Client: Which surface of this Bacteroidota esterase does my antibody Fv cover?

Consultant: A patch of strands, a helix and adjoining loops, mixing acidic and hydrophobic side chains. The structures and changes in binding we discuss are all predictions, not measurements.

Client: The target sequence is: MNALCQNTLVSHLGIKVTHLAEGEVLATMPVDDRTRQPMGFLHGGASLAFAETVASIGSLLITDLEAYDIFGTQVSGNHLRSVRSGEVYARASLLHKGRSSHLWDCTISDPRGKLIASIRVVITIVKKR

The starting Fv is: VH: QVQLKESGPGLVAPSQSLSITCTVSGFSDNIPGLHWVRQPPGKGLEWLGVIYSAGITQYNSALMSRLSINRDNSKSQVFLKLNSLQTDDTAIYYCARIVISRNTADAYWGQGTLVTVSA VL: DIQMTQSPASLSASVGETVTITCRASENIHNYLAWYQHKQGKSPQLLVYNAAKLAEGVPSRFSGSGSGTQFSLKINSLQPEDFGSYYCQHIFMSPYTFGGGTKLEIK

Structure prediction before any mutation:
């Protein structure tokens, strides 16, 4: 999975998958000049991109890609704490596997387990032509 | 009702290839992610590999040069192929659906099929 | 690859005794650890998932504990049907390796 993300936004943001199973994905993302906003904190948009990436990887694993395409259609988040350096950790957990959509709950935490952001992601599943 | 059933050759000669079929029923759509596990006589369980709904496969590192997992969605079947058989490939072979989430776990195993590798 | 070291390899106990089986992971696997019971002639049966949660239908005399790299399965008040083999498996990152197993025999 990580090799498939080379030369994409995923690798550019430094996102690395550390656990990949059906309905659960863990990943890390650095907090550095790739992901910081102008005031030196982790960019809220980087957190949203991180969550969407992790949820999308989770949905890819459980979808027959010969028959279906997937794409993110909603990412909604609450940013609860700021972070200036180090790494953040995403946990995406599948809440609902529908025929046309997957709902993921994604939490982003610091190394101490403190919640940085709470994010909900919808992945839409569309049959190929 | 989820059901998994393995079907294999029983007896195979060394140096030949093994092919085992897992037939899946009770799922509403395409074939789900399935694992393969074996147990040689007198030994423990050995994880062999997994094929996910995406068609992505992962294999036991020690066996990956000889092992492949494929599927046929139209027949609801998953296939395990092991090349260059040796006598220590004798085992009971299982296919399994193992899905563990935060608060639930589904573990469905086939009954297993014995494959004996002998001259 | 993550290696699972299970001990003891065999254990003799009497009905009514309490036994503990341990499993160590070569790397941090958080709580992504399952325990199985495997009796001869049958398929493996899931007992515990996420290190400490009982699978549906499993008697409360079974309990799992641990996190990180060290885990235990405890069986209180052994029953005749509890004799057989027990395996841990991590489900953290492929390959999803099993421990070497523990054969639990009647004393």
């Amino acid at each position: 999975m990580n090799a498939l993300c080379q030369n994409t936004l995923v690798s550019h943001l430094g996102i690395k998958v550390t656990h990949l199973a059906e309905g659960e994905v863990l990943a890390t993302m650095p907090v550095d000049d790739r992901t910081r906003q102008p005031m030196g904190f982790l960019h809220g948009g980087a957190s949203l991109a991180f969550a969407e990436t992790v949820a999308s990887i989770g949905s890819l694993l459980i979808t027959d890609l010969e028959a279906y395409d997937i794409f993110g259609t909603q990412v909604s988040g609450n940013h609860l704490r700021s972070v200036r350096s180090g790494e953040v950790y995403a946990r995406a957990s599948l809440l609902h596997k529908g025929r046309s959509s997957h709902l993921w709950d994604c939490t982003i935490s610091d190394p101490r387990g403190k919640l940085i952001a709470s994010i909900r992601v919808v992945i839409t599943i569309v049959k190929k032509r | 009702q989820v059901q998994l059933k393995e079907s294999g050759p029983g007896l195979v000669a060394p140096s030949q290839s093994l092919s085992i079929t897992c037939t899946v029923s009770g799922f509403s759509d395409n074939i789900p992610g399935l694992h393969w596990v074996r147990q040689p006589p007198g030994k423990g369980l050995e994880w062999l590999g997994v094929i996910y709904s995406a068609g992505i496969t992962q294999y036991n590192s020690a066996l990956m040069s000889r092992l492949s997992i494929n599927r046929d969605n139209s027949k609801s079947q998953v296939f395990l192929k092991l090349n260059s058989l040796q006598t220590d490939d004798t085992a009971i072979y299982y296919c399994a659906r193992i899905v563990i989430s935060r608060n639930t776990a589904d573990a469905y195993w086939g009954q297993g099929t014995l494959v004996t590798v002998s001259a | 690859d993550i290696q699972m070291t299970q001990s003891p390899a065999s254990l003799s106990a009497s009905v009514g005794e309490t036994v503990t089986i341990t499993c160590r992971a070569s790397e941090n696997i958080h709580n992504y650890l399952a325990w199985y019971q495997h009796k001869q002639g049958k398929s493996p049966q899931l007992l515990v998932y996420n290190a400490a949660k009982l699978a549906e239908g499993v008697p409360s005399r079974f309990s799992g504990s641990g996190s990180g790299t060290q885990f235990s399965l405890k069986i209180n008040s052994l029953q005749p049907e509890d004799f057989g083999s027990y395996y841990c498996q991590h489900i953290f990152m492929s390959p999803y390796t099993f421990g070497g197993g523990t054969k639990l025999e009647i004393k």

I number each chain sequentially, marking the heavy chain H: and the light chain L:, with target residues unprefixed. What does H:Y52F+H:R97D+L:F92L do?

Consultant: H:Y52 rests against E22 and L61, H:R97 forms a salt bridge with E22, and L:F92 lies against H19, hydrogen-bonding through its backbone. Computed binding goes down. H:F52 keeps both contacts and L:L92 keeps only the hydrogen bond. H:D97 loses the bridge, and an acid probably suits E22 poorly.

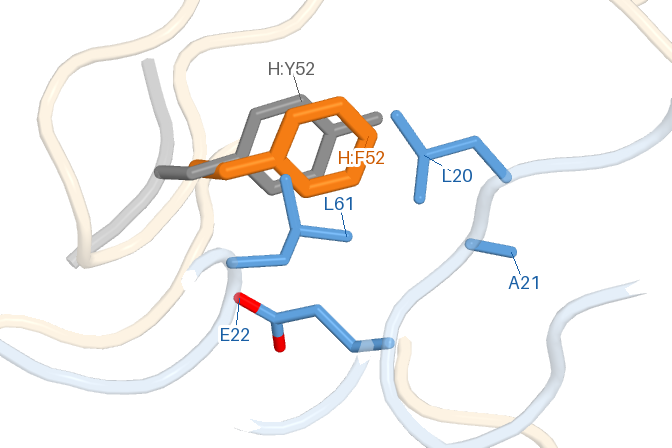
H:Y52F near L20, E22 and L61, with the old side chain gray, the new one orange and target residues blue. In every panel, a dashed line is a polar contact in that particular model; the text goes by what most predictions agree on, which may be fewer bonds.

Client: What about H:G33L+H:Y52L+H:S53L?

Consultant: H:G33 grazes E22, H:Y52 meets E22 and L61, and H:S53 sits against I62 and T63. This mutant lowers computed binding. It has no reliable docked arrangement, so crowding by the leucines is only a guess.

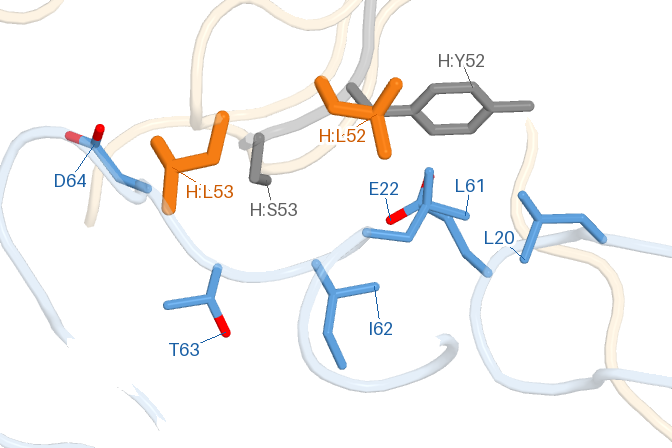
H:S53L and H:Y52L overlaid on the earlier pose, near E22 and L61 to D64.

Client: And H:R97Y+L:Y32S+L:Y96T?

Consultant: H:R97 pairs with E22. L:Y32, in CDR-L1, covers H19, E24 and L26 and hydrogen-bonds to E24, while L:Y96 bonds to the L20 backbone. Computed binding goes down sharply. The pose is uncertain, but removing three polar links together may be too much.

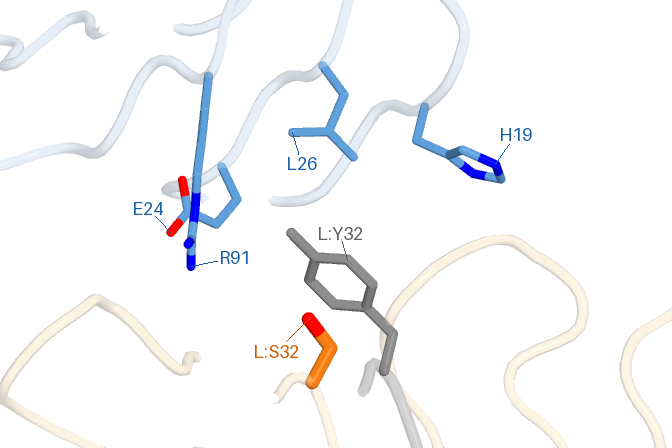
L:Y32S near H19, E24, L26 and R91.

Client: Suppose those positions become H:R97H+L:Y32D+L:Y96F.

Consultant: The same links to E22, E24 and L20 are at stake. Again computed binding drops steeply. No dependable pose emerges; plausibly, mostly neutral histidine cannot replace arginine's charge, and aspartate repels E24.

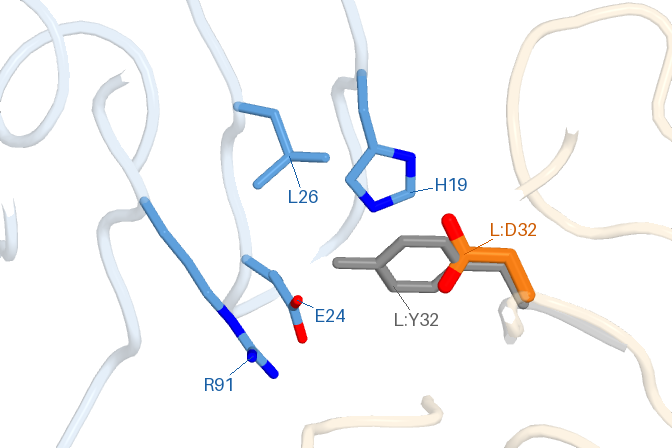
L:Y32D overlaid on the earlier pose, near H19, E24, L26 and R91.

Client: How does H:Y52H+H:R102G+L:Y32G fare?

Consultant: The tyrosines cover E22 and L61, and H19, E24 and L26, respectively. H:R102, in CDR-H3, hydrogen-bonds to S93 near the like-charged R91. There is a large fall in computed binding. The two glycines strip away considerable surface, but without a trustworthy pose I cannot assign blame.

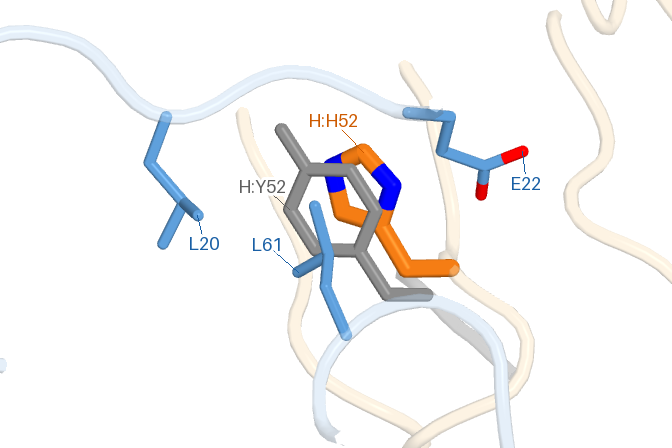
H:Y52H near L20, E22 and L61.

Client: What of H:D29F+L:Y32L+L:I91N?

Consultant: H:D29 only brushes the target's R99, L:I91 brushes H19, and L:Y32 holds its patch around E24. Computed binding goes down. The Fv's placement is unclear, so contacts offer no explanation.

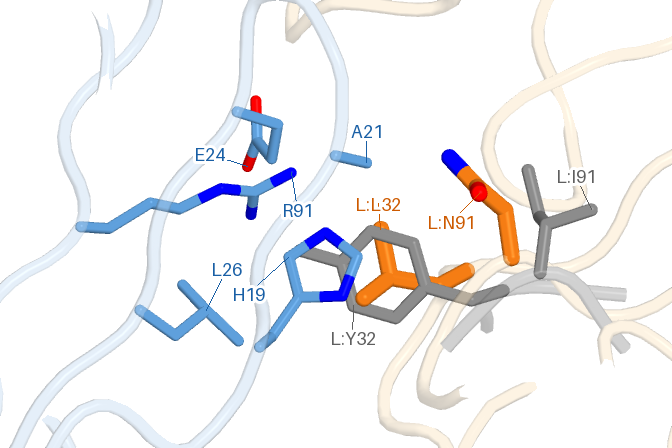
L:Y32L and L:I91N near H19, E24 and L26.

Client: What does H:Y52F do alone?

Consultant: It removes just the hydroxyl from the CDR-H2 ring touching E22 and L61. Computed binding declines. Both contacts persist and H:S53 gains hydrogen bonds to E22, but framework H:R71 loses its salt bridge with D64. The hydroxyl may help position the loop.

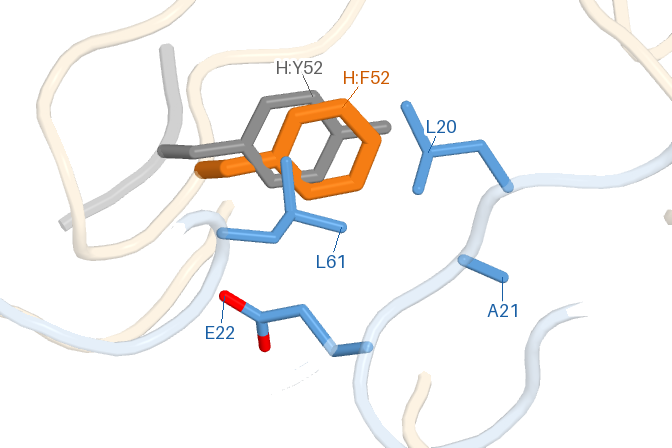
H:Y52F near L20, A21, E22 and L61.

Client: And H:A54L?

Consultant: H:A54 nestles against L61 and L65, with backbone-to-backbone hydrogen bonds to L61 and T63. This swap sends computed binding far down. The pose is unresolved, but such close backbone pairing probably leaves no room for leucine.

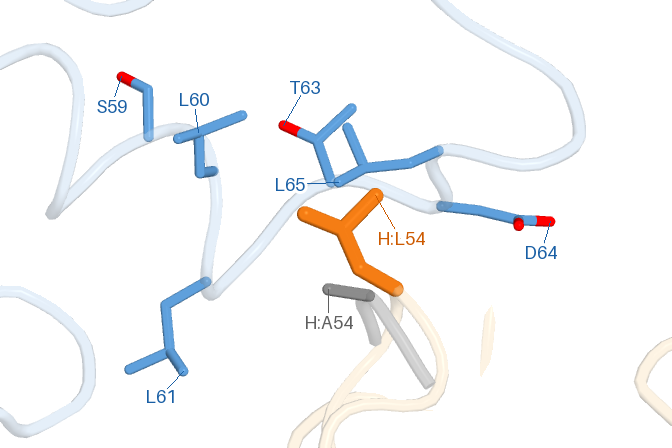
H:A54L overlaid on the earlier pose, near L61, T63, D64 and L65.

Client: What happens with L:Y32V+L:M93I+L:Y96H?

Consultant: L:Y32 covers H19, E24 and L26, L:M93 touches T18, and L:Y96 bonds to the L20 backbone. Computed binding is essentially unchanged, so the starting Fv remains the best design so far. L:V32 and L:H96 make no lasting contact, while L:I93 leans on H19. Apparently neither tyrosine is indispensable, so the earlier losses may owe more to the accompanying swaps or the particular replacements.

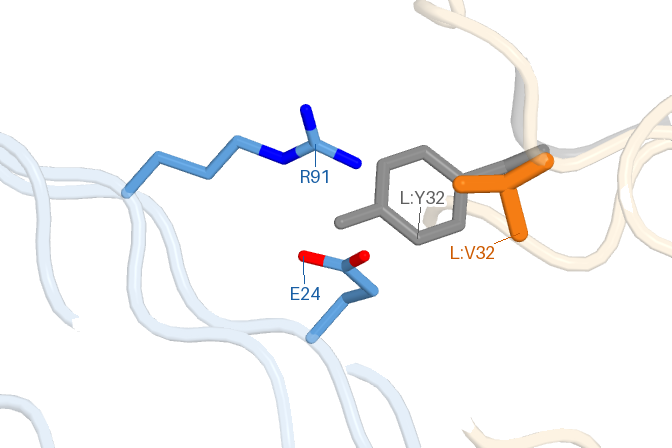
L:Y32V near E24 and R91, with the old binder overlaid on the new pose.

Client: How about H:S53V+H:A54S+H:G55K?

Consultant: In CDR-H2, H:S53 meets I62 and T63, H:A54 pairs with the target backbone beside L61 and L65, and H:G55 has no stable contact. Computed binding goes up, making this the best design so far. H:V53 keeps its neighbours, H:S54 stays against both leucines and hydrogen-bonds to the L61 backbone, and H:K55 forms a salt bridge with E66. H:G33 and L:I91 gain backbone hydrogen bonds to E22 and H19 respectively, while H:R71 loses D64. The new charge pair probably helps, though no swap is isolated.

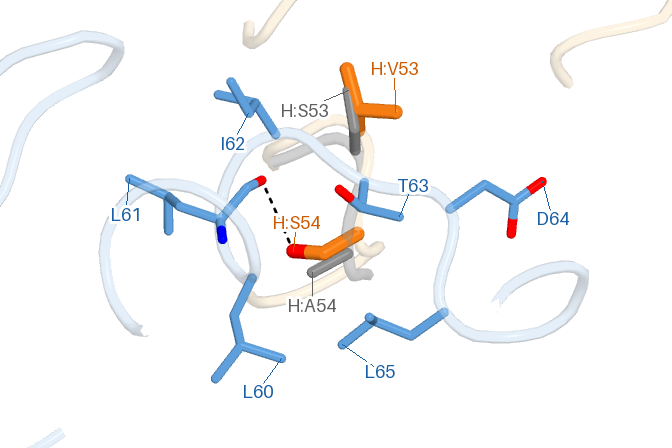
H:A54S and H:S53V beside L60 to L65.

Client: Carrying those forward, what does H:V99G do?

Consultant: H:V99, in CDR-H3, presses on E22. Computed binding goes up markedly, and this becomes the best design so far. Glycine makes no lasting contact and L:I91 loses its bond to H19, so contacts do not explain the gain. Perhaps valine crowds the charged E22, or glycine lets the loop relax.

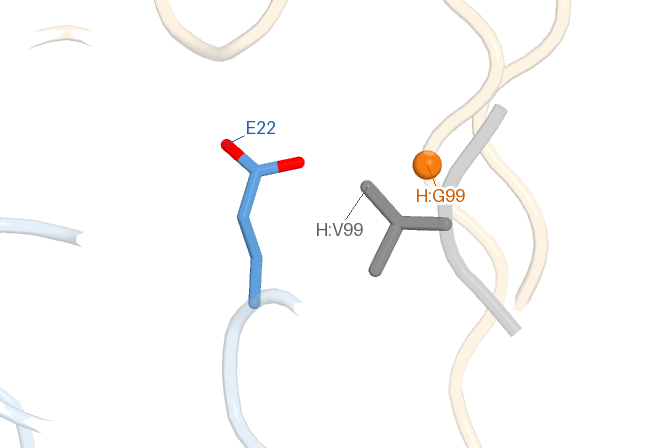
H:V99G beside E22.

Client: With that kept too, what about H:G33V?

Consultant: H:G33, in CDR-H1, hydrogen-bonds to E22 through its backbone. Computed binding plunges. Valine presses on E22 instead, H:Y52 loses E22, and the bonding to L61 rearranges. Even a new salt bridge from H:R102 to the target's D105 does not compensate. A side chain here probably takes space E22 needs.

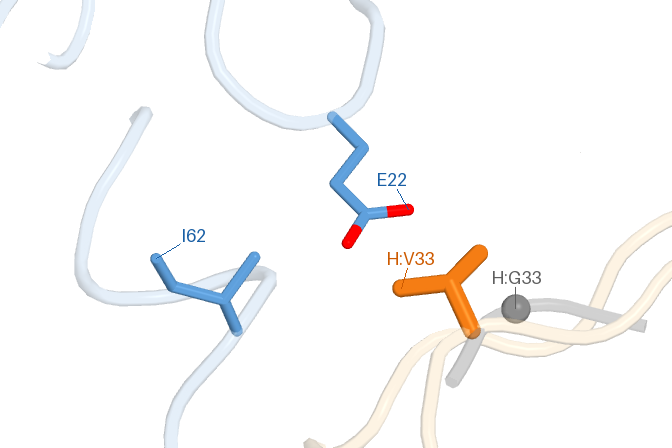
H:G33V near E22 and I62.

Client: And H:I31S+H:S101L+H:N103D?

Consultant: None of the three has a persistent target contact. Computed binding goes down a long way. H:L101 skims E22 and G23, the other two stay out of contact, and H:R97 loses its bridge to E22. That indirect loss may outweigh new contacts with K97 and L26.

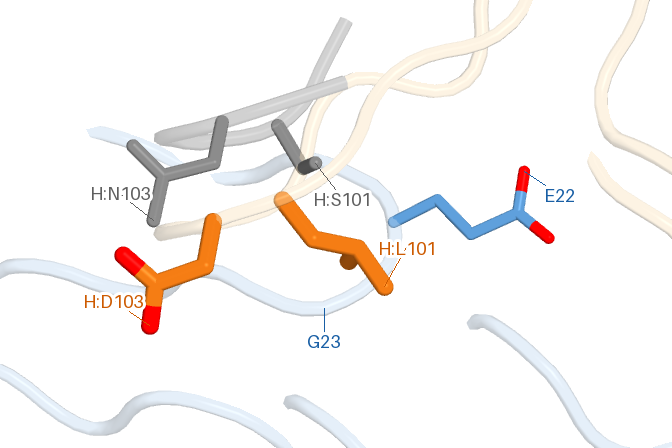
H:S101L and H:N103D near E22 and G23.

Client: How does H:Y52F behave in this background?

Consultant: The tyrosine still lies against E22 and L61. Computed binding goes down here too. Phenylalanine keeps both contacts and L:I91 regains its bond to H19, but H:V53 loses touch with D64. The hydroxyl seems to matter, though no direct hydrogen bond explains why.

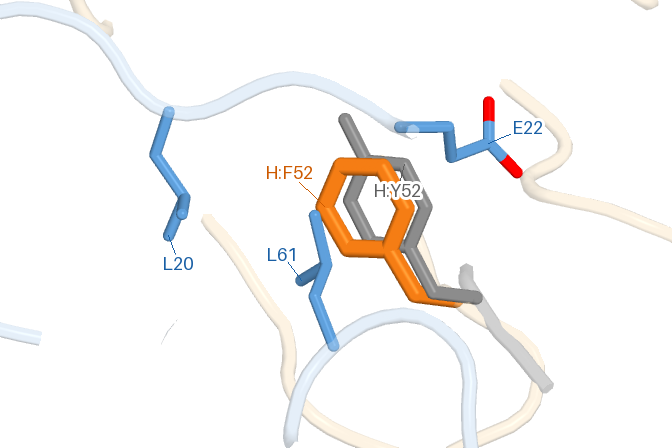
H:Y52F near L20, E22 and L61.

Client: What about H:N30S+H:G33V+H:S101L?

Consultant: H:N30 now just grazes D64, H:G33 bonds to E22, and H:S101 is free of the target. The mutant shows lower computed binding. The pose shifts: H:S30 is out of contact, H:V33 meets E22, H:L101 reaches L94, and H:K55 no longer lies against E66. Valine may again be intruding on E22.

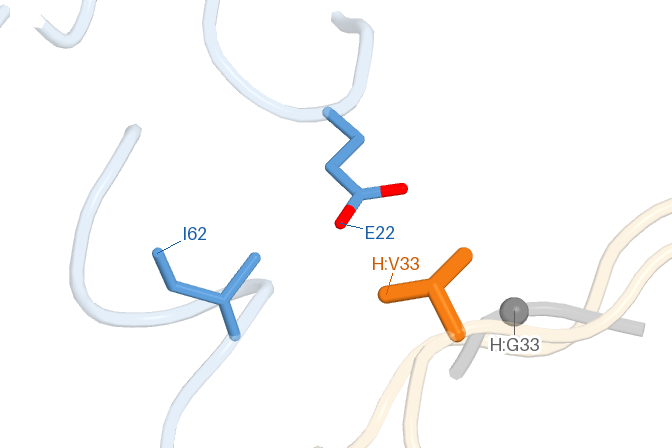
H:G33V near E22 and I62.

Client: And H:G33V+H:I100Y+H:S101L?

Consultant: Of these, only H:G33 holds the target, through its bond to E22. Computed binding falls heavily. H:V33 contacts E22, H:Y100 brushes it, and H:L101 meets G23. H:Y52 loses E22, while H:S54 loses its bond to L61 and H:I56 its contact there. Bulk around E22 seems to unseat CDR-H2.

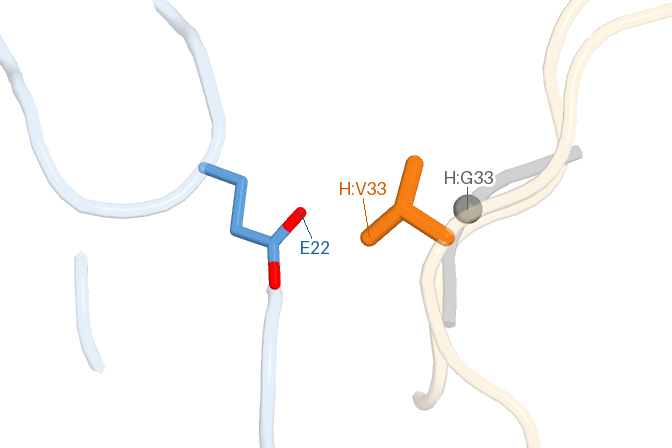
H:G33V beside E22.

Client: What does H:Y52W+H:R102D+L:Y96F give?

Consultant: H:Y52 touches E22 and L61, H:R102 bonds to S93 near R91, and L:Y96 now only skims L20. Computed binding goes down. Tryptophan keeps both contacts and L:F96 still skims L20, but H:I56 loses L61. H:D102 gives up the S93 bond and scarcely reaches R91, so the charge reversal apparently buys little.

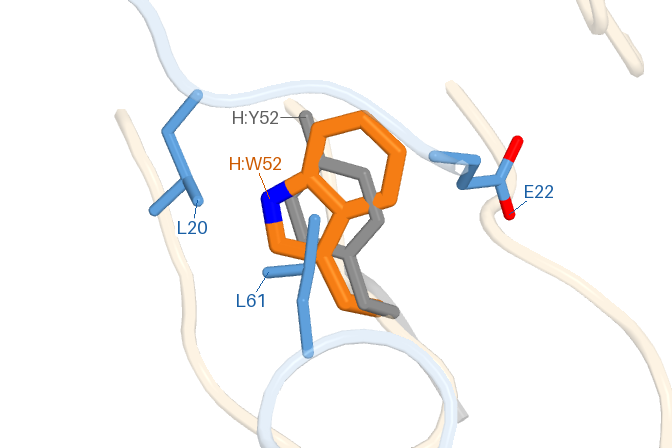
H:Y52W near L20, E22 and L61.

Client: Which design is best overall?

Consultant: The one carrying H:S53V+H:A54S+H:G55K+H:V99G. Its computed binding is far above the starting Fv's, with a confidently modelled interface.

Its sequence is: VH: QVQLKESGPGLVAPSQSLSITCTVSGFSDNIPGLHWVRQPPGKGLEWLGVIYVSKITQYNSALMSRLSINRDNSKSQVFLKLNSLQTDDTAIYYCARIGISRNTADAYWGQGTLVTVSA VL: DIQMTQSPASLSASVGETVTITCRASENIHNYLAWYQHKQGKSPQLLVYNAAKLAEGVPSRFSGSGSGTQFSLKINSLQPEDFGSYYCQHIFMSPYTFGGGTKLEIK

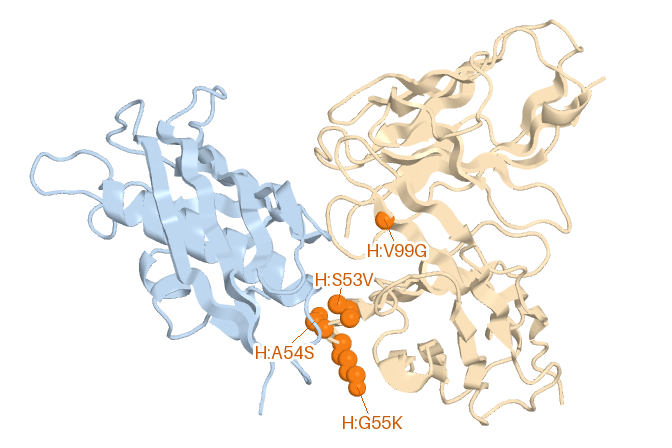
The final complex, with the target pale blue, the binder pale orange and side chains that differ from the start as orange spheres.

Client: So what does this target want from a binder?

Consultant: The predictions favor an uncrowded, polar setting for E22: glycine at H:33 for a backbone hydrogen bond, glycine at H:99, and arginine at H:97 for the salt bridge, although that arginine is never swapped alone.

Along L61 to E66, they favor tyrosine at H:52, a small residue at H:54, and H:I56 against L61. Valine at H:53 and lysine at H:55, facing E66, succeed as a set with serine at H:54. H:R102 bonds to S93, and L:Y32 and L:F92 cover the H19 side, though L:Y32 appears replaceable in at least one combination.

Avoid bulk at H:33 and H:54, removing the H:Y52 hydroxyl, and loop changes that pull H:R97 away from E22.